# Reading a minibinder interface one variant at a time

The target was an outer membrane lipoprotein-sorting protein from Bacteroidota.

Target sequence: MKQFKALVFFLVTASFSASSQTLDEIINKHLDAMGGKEKLKTLNSLIMQASLSVQGNDIPLTMTQVHNKGQRVDISLMGMDNYVIQTPTEGWQFFPIQGQASPEATPAEVLKETEAALDIQSPLLDYAQKGHSAELLQKEDVEGVECFKIKIITRGGMEMTFFIDPSNYYIIKAITKTKASGQEQEQVQTFSDFRKLESGYVFPYSMTGFGPGNLTITDIKVNPQVDEGVFKKPG

Starting binder sequence: MLSKEEREEEAKEIIEYALELSKEKREFTDEELLDIYKTAYKKFRGPRGVNRAIASLAFFYEWFLEFRRKKRAQ

In silico complex, binder last:
Amino acid sequence: MKQFKALVFFLVTASFSASSQTLDEIINKHLDAMGGKEKLKTLNSLIMQASLSVQGNDIPLTMTQVHNKGQRVDISLMGMDNYVIQTPTEGWQFFPIQGQASPEATPAEVLKETEAALDIQSPLLDYAQKGHSAELLQKEDVEGVECFKIKIITRGGMEMTFFIDPSNYYIIKAITKTKASGQEQEQVQTFSDFRKLESGYVFPYSMTGFGPGNLTITDIKVNPQVDEGVFKKPG
Amino acid sequence: MLSKEEREEEAKEIIEYALELSKEKREFTDEELLDIYKTAYKKFRGPRGVNRAIASLAFFYEWFLEFRRKKRAQ
Repeated sequence: MKQFKALVFFLVTASFSASSQTLDEIINKHLDAMGGKEKLKTLNSLIMQASLSVQGNDIPLTMTQVHNKGQRVDISLMGMDNYVIQTPTEGWQFFPIQGQASPEATPAEVLKETEAALDIQSPLLDYAQKGHSAELLQKEDVEGVECFKIKIITRGGMEMTFFIDPSNYYIIKAITKTKASGQEQEQVQTFSDFRKLESGYVFPYSMTGFGPGNLTITDIKVNPQVDEGVFKKPG
Repeated sequence: MLSKEEREEEAKEIIEYALELSKEKREFTDEELLDIYKTAYKKFRGPRGVNRAIASLAFFYEWFLEFRRKKRAQ
């Protein structure tokens, strides 16, 4: 009986690298793109002027934020002044344009669920220390861009899904889900026109997802002096 | 928050009610139209988070513009 030695030919194949990155690697690149972790931790307050465009009509809007202490939005529409205020412990809404006669309190369960909105540095920055969970999902196409997809569940229970463009590590889309109002609510936002300020921070100047409204930033003041009394219920 | 279908139904109900409230007069100033629409709208308002409040105001304005357009076409 003839025995043939089988020659094992080991082919060195070129590795086809499927581009694969860990959750923390993607988050770190995103934070670097936004100015870096150290820079972001120095972001303590913002005053932004914006225009909310609805069917070609511009509605002026001012947002005032102090990191983890409060936010206030002032909206002037048809000669009437409207506001919404949120802090960790209370919120107030007054929209006389919508027929409201006096300010109304934001329910405590809504405040708890949305407390992460007061974080102006990023919910992804030190997310575990903040009590958030994060999960890397399968990539998903966003208008021709195959994005990294990160789901975060905030300490308060708000679900956020971020779509990160691999070419620049910007968040170009976000999906936010909330339940505290008694029904599941979803908001889909897109972000574009990213600009780097002289101070080193990066902000999107164009945003969609406010119902039929598109928001355009017209001015940003970084770390201005803010009297926290602006977050109290106005008299 | 309402679903998309529920939101569209609400907008239709508000606009129809505003049209009913204004049926006896053909010509209005924008201020008069706003006052009528505020009356029709107020039963649908509710407290929200900050981003939702901005969206709610954008929907309010879109629906008001539709009501005004319908009145002006009469």

All structures and binding outcomes here came from computational prediction rather than measurement.

## 1. Positions 45 and 65

With R to K at position 45 and L to Y at position 65, the binder was predicted to fall far short of the working design, at this point the starting sequence. Binder R45, in a loop, had formed a salt bridge with target E104, while L65 in helix 3 had rested against target Q55. The variant had no reliable pose. Lysine keeps the charge, so the bulkier tyrosine seemed the likelier cause.

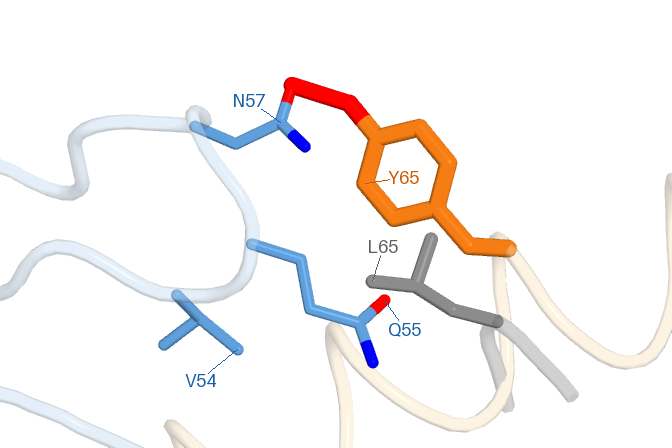
L to Y at position 65 beside target V54, Q55 and N57, with the old side chain gray, the new one orange and target residues blue. These views use one predicted model apiece and draw its polar contacts as dashes; the description keeps to bonds found in a majority of the models.

## 2. Positions 57 and 58

Once L to P at position 57 and A to S at position 58 were made, the modelled grip was far looser. In helix 3, L57 had nestled among target I59, I75, L77, N82 and F95, and A58 had touched target P212. No trustworthy placement emerged. Proline disrupts helices and serine adds polarity, so either could have disturbed this largely hydrophobic contact.

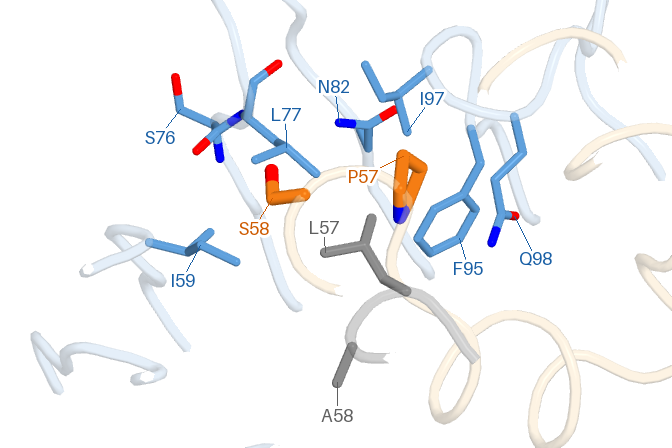
L to P at position 57 and A to S at position 58, in an overlay near target I59, L77, F95 and I97.

## 3. Positions 45 and 57

The predicted outcome of R to L at position 45 and L to Y at position 57 was a large loss of engagement. Leucine could not preserve the salt bridge to target E104, and tyrosine may have crowded the pocket that binder L57 had filled. Without a dependable pose, the two effects could not be separated.

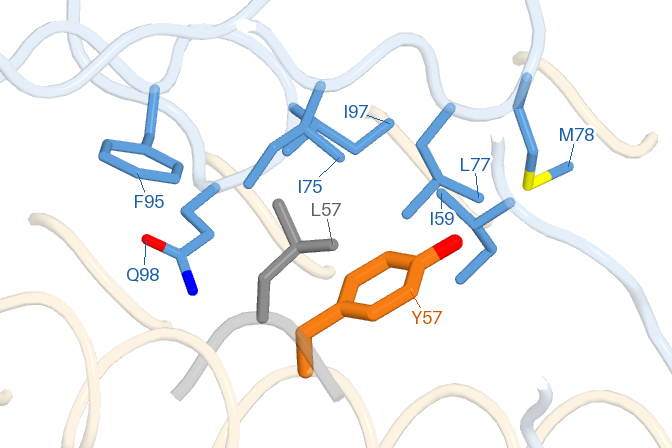
L to Y at position 57, in an overlay near target I59, I75, L77 and F95.

## 4. Positions 55 and 60

For A to I at position 55 and F to H at position 60, the computed verdict was strongly unfavorable. Both sat in helix 3, A55 against target F210 and F60 against target I97 and Q98. The variant's placement was uncertain. Branched isoleucine may have fitted awkwardly, or the more polar histidine may have covered I97 poorly.

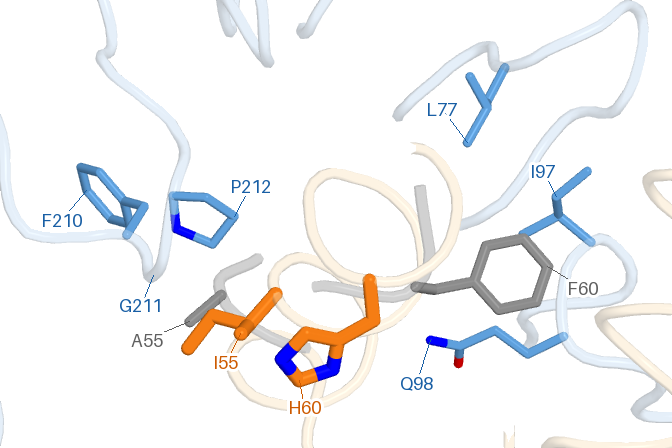
A to I at position 55 and F to H at position 60, in an overlay near target I97, Q98 and F210.

## 5. Positions 58 and 60

The swaps A to L at position 58 and F to Q at position 60 were expected to weaken the complex greatly. They put a larger side chain where alanine had met target P212 and removed the ring beside target I97, leaving no convincing pose. Both polar replacements of binder F60 had now fared badly, suggesting a need for nonpolar surface, though neither was tested alone.

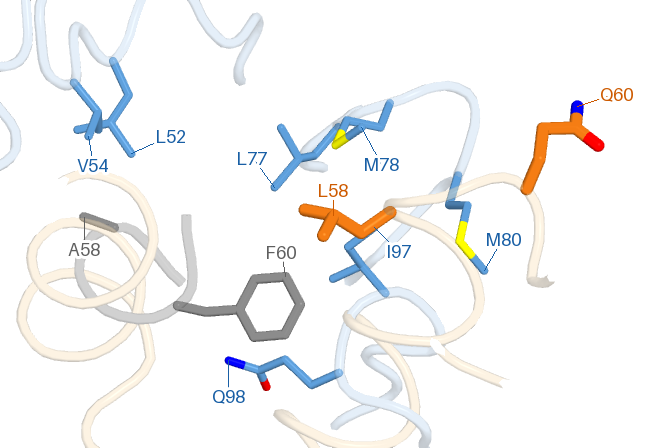
A to L at position 58 and F to Q at position 60, in an overlay near target V54, L77, I97 and Q98.

## 6. Positions 45 and 65

With R to K at position 45 and L to V at position 65, the interface was predicted to bind worse. Binder K45 retained the salt bridge to target E104, but the shorter V65 lost steady contact with target Q55. New contacts from binder K38, K42 and E62 to target M80, G99 and Q55, respectively, did not compensate.

Variant 1 shared the lysine, so its much larger loss pointed to Y65. Leucine may have offered a useful size between valine and tyrosine.

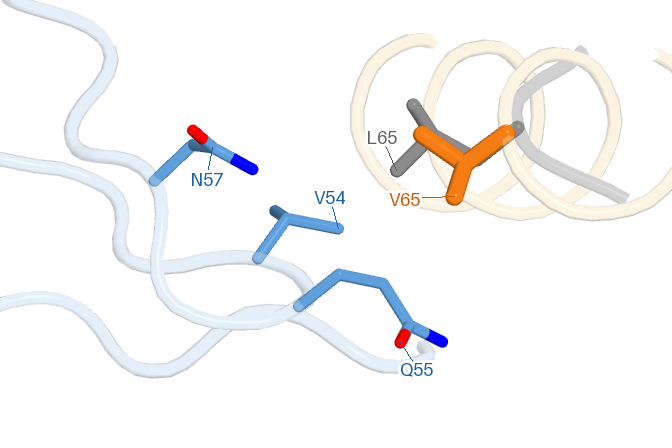
L to V at position 65 beside target V54, Q55 and N57.

## 7. Positions 50 and 57

Carrying V to L at position 50 and L to E at position 57, the binder greatly underperformed the working design in the prediction. V50, early in helix 3, had lain against target Q71 and V84. No credible pose remained. Burying glutamate among target I75, L77 and F95 would be costly, although the longer L50 may also have contributed.

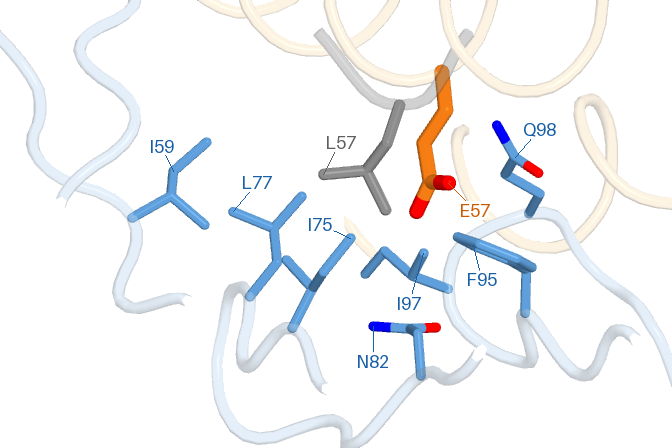
L to E at position 57, in an overlay near target I59, I75, L77 and F95.

## 8. Positions 42 and 52

After K to L at position 42 and R to L at position 52, the predicted grip was about as tight as before. In helix 2, K42 had only grazed target Q98 and G99, whereas L42 leaned on G99. In helix 3, L52 gave up arginine's hydrogen bond to target Q185 but lay against both Q185 and Q187.

Binder K38 also reached target M80, while binder Y41 lost its hydrogen bond to target Q98. Added packing apparently balanced lost polar contacts, and neither swap was kept.

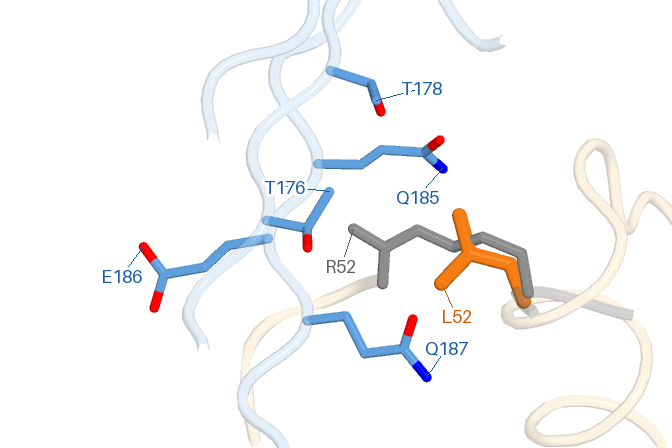
R to L at position 52 beside target Q185, E186 and Q187.

## 9. Positions 49 and 58

The computed result of G to I at position 49 and A to Y at position 58 was a severe loss of engagement. Binder G49, in the loop before helix 3, had merely brushed target Q93. The variant could not be placed reliably. Isoleucine may have restricted the loop, or tyrosine may have overfilled the space beside target P212.

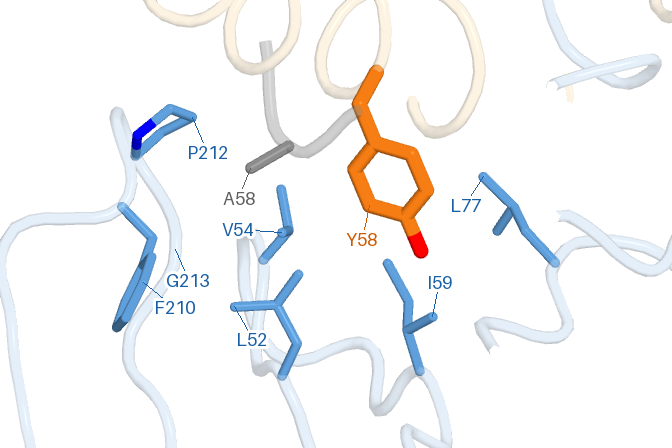
A to Y at position 58, in an overlay near target L52, V54, F210 and P212.

## 10. Positions 57 and 61

On L to E at position 57 with Y to L at position 61, the predicted verdict was heavily unfavorable. Binder Y61, a helical turn beyond L57, had spanned target V54, N57, I59, L77 and M78. Leucine offered less surface to cover that patch, but the lack of a settled pose could equally have reflected E57, shared with variant 7.

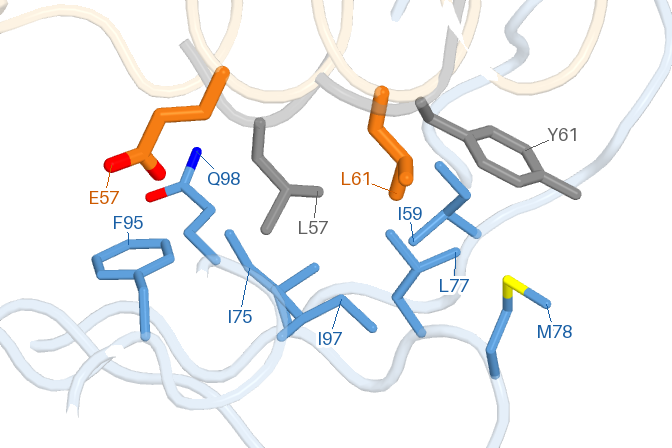
L to E at position 57 and Y to L at position 61, in an overlay near target I59, L77, M78 and F95.

## 11. Positions 49 and 55

Together, G to L at position 49 and A to Q at position 55 were expected to leave the complex about as strong. Binder L49 only skimmed target Q93 and P107. Binder Q55 kept the contact with target F210 and added G211, while binder I54 lost target V73. Neither swap was kept.

Both positions evidently accepted larger residues. The losses in variants 4 and 9 therefore probably arose from isoleucine's particular shape or from the accompanying swaps.

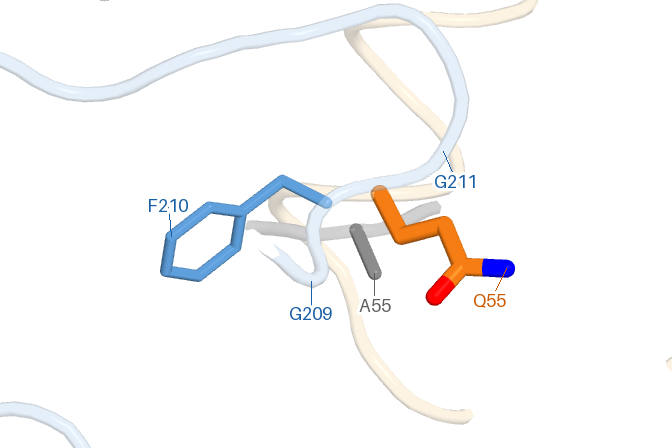
A to Q at position 55 beside target G209, F210 and G211.

## 12. Positions 48 and 61

With R to E at position 48 and Y to H at position 61, the modelled interface bound far worse. Binder loop residue R48 had hydrogen-bonded to target Q98 and, through its backbone, to target Q93. Glutamate reversed the charge and removed the side-chain donors, while histidine offered less hydrophobic surface to target I59, L77 and M78. Either might explain why no clear pose emerged.

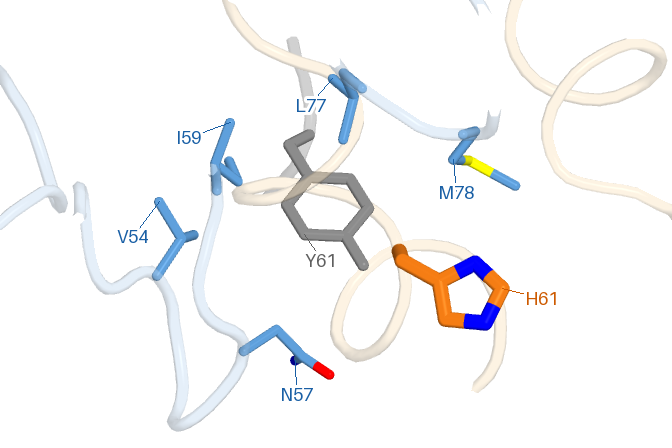
Y to H at position 61, in an overlay near target V54, I59, L77 and M78.

## 13. Positions 47 and 57

Given P to G at position 47 and L to Q at position 57, the binder was predicted to trail the working design by a wide margin. P47 had scarcely met target Q93, but may have stiffened its own loop. The pose was again unresolved. Glutamine is uncharged, so polarity alone may have been unwelcome in the pocket around binder position 57.

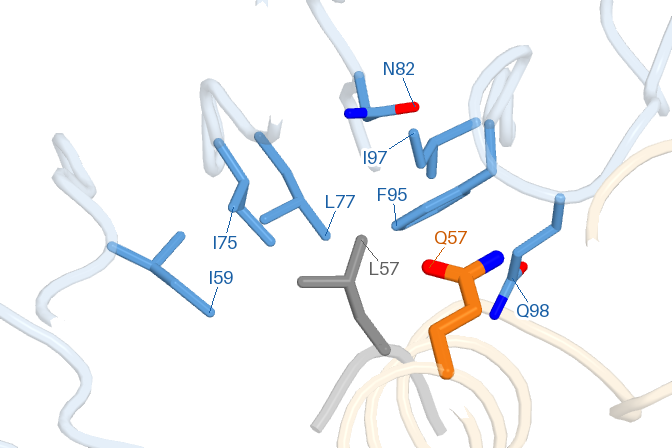
L to Q at position 57, in an overlay near target I59, I75, L77 and F95.

## 14. Positions 14 and 59

Once I to W at position 14 and F to D at position 59 were made, the predicted grip was far tighter. In helix 1, I14 had made no lasting target contact. W14 lay against target M80 and G99 and hydrogen-bonded to the backbone of target P96, a combination suited to tryptophan's broad ring and NH donor. Binder E10 also gained contact with target Q100 and A101, including a hydrogen bond to the A101 backbone.

In helix 3, D59 only brushed target G211 and P212, where phenylalanine had packed. Binder L34 lost target M78 and I97, and binder K38 lost I97. Recruiting helix 1 plausibly outweighed these losses, though neither swap was isolated. Both entered the working design.

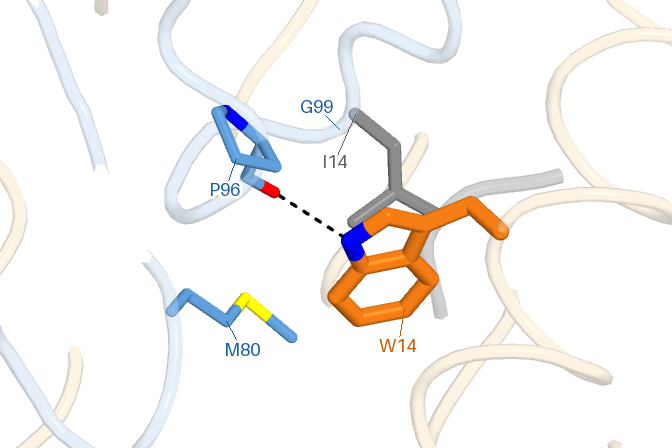
I to W at position 14, in an overlay near target M80, P96 and G99.

## 15. Positions 25 and 29

The predicted outcome of K to Y at position 25 and T to S at position 29 was improved engagement. Neither binder loop residue had touched the target steadily, and S29 still did not. Y25, however, settled against target M78, M80 and I97 and hydrogen-bonded to the I97 backbone. Binder S22 gained a hydrogen bond to the target M78 backbone and contact with M80, while binder E24 reached M78.

An aromatic ring suits such flexible, nonpolar partners, making tyrosine the likelier contributor, though it was not tested alone. Both swaps joined the working design.

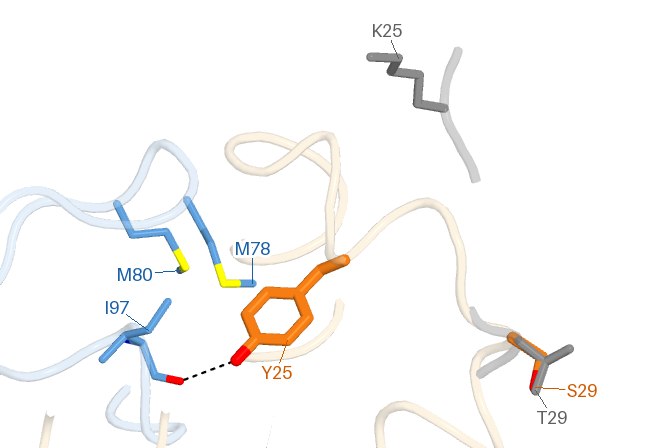
K to Y at position 25 and T to S at position 29, in an overlay near target M78, M80 and I97.

## 16. Positions 22 and 44

For S to W at position 22 and F to Y at position 44, the computed verdict was unfavorable. Binder W22 lay against target M78 and G79 but lacked serine's hydrogen bond and M80 contact. Binder E24 lost target M78, and Y25 lost its packing and hydrogen bond with target I97.

In helix 2, Y44 gained a hydrogen bond from its backbone to target Q98, which F44 had only grazed. That was apparently too little to offset a loop perhaps displaced by tryptophan.

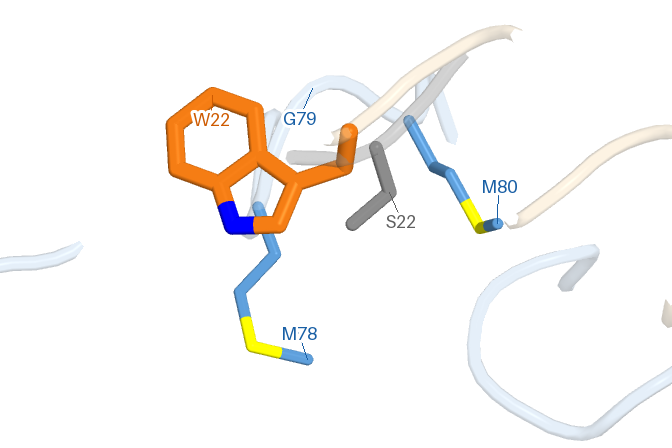
S to W at position 22 beside target M78, G79 and M80.

## 17. Positions 48 and 57

The swaps R to K at position 48 and L to R at position 57 were expected to weaken the complex sharply. In the working design, R48 had hydrogen-bonded to target Q93 and Q98, an arrangement lysine might not reproduce. L57 had sat among target I75, L77, N82, F95 and I97, poor surroundings for a long, charged arginine. No reliable pose was obtained.

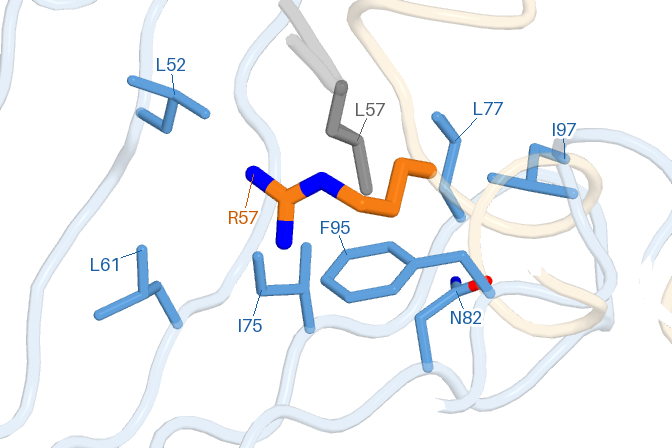
L to R at position 57, in an overlay near target I75, L77, F95 and I97.

## 18. Positions 37 and 53

With Y to R at position 37 and A to L at position 53, the interface was predicted to bind worse. In helix 2, R37 kept tyrosine's contact with target G99 and added a hydrogen bond to its backbone. In helix 3, A53 had touched target V84 and F95, whereas L53 touched V84 and Q93, perhaps being too large for the original seat.

Binder Y41 and N51 gained hydrogen bonds to target G99 and Q187, respectively. Binder E10 lost target Q100 and A101, though it also escaped the like charge of target E104. These mixed changes did not clearly explain the loss.

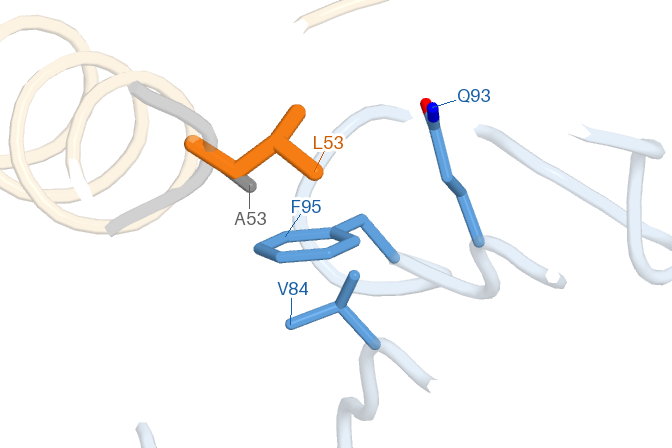
A to L at position 53 beside target V84, Q93 and F95.

## What the target favored

The best design was variant 15, predicted to bind far better than the start, with a confidently modelled interface. It carried I to W at position 14, K to Y at position 25, T to S at position 29 and F to D at position 59.

Final binder sequence: MLSKEEREEEAKEWIEYALELSKEYREFSDEELLDIYKTAYKKFRGPRGVNRAIASLADFYEWFLEFRRKKRAQ

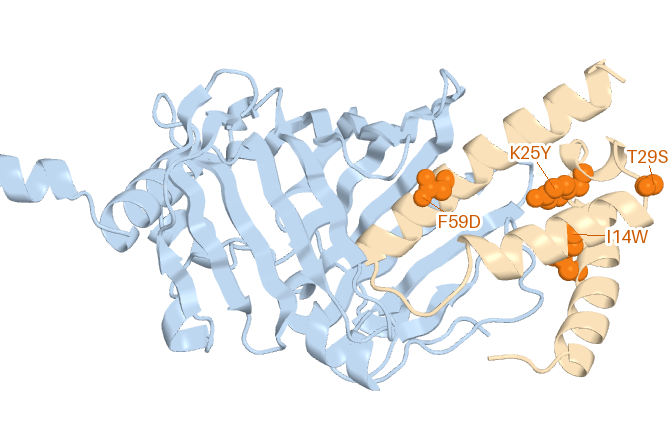
The whole final complex, with the target pale blue, the binder pale orange and side chains that differ from the start as orange spheres.

Because swaps came in pairs, individual preferences remained inferences. The predictions favored a hydrophobic face on binder helix 3, centered on leucine at 57 against target I75, L77 and F95. It was flanked by aromatic F60 and Y61, small A53 and A58, and aliphatic V50, I54 and L65. Arginine at 48 supplied hydrogen bonds to target Q93 and Q98, and a positive charge at 45 paired with target E104.

Beyond that core, the predictions favored aromatic hydrogen-bond donors at binder positions 14 and 25, reaching the backbone of target P96 and I97, with a small serine at 22 beside target M78. Binder positions 42, 49, 52, 55 and 59 accepted at least some change.

The predictions argued against proline, tyrosine and polar or charged residues at binder position 57, polar replacements at 60, smaller side chains at 61, tyrosine at 65, and added bulk at 22, 53 or 58.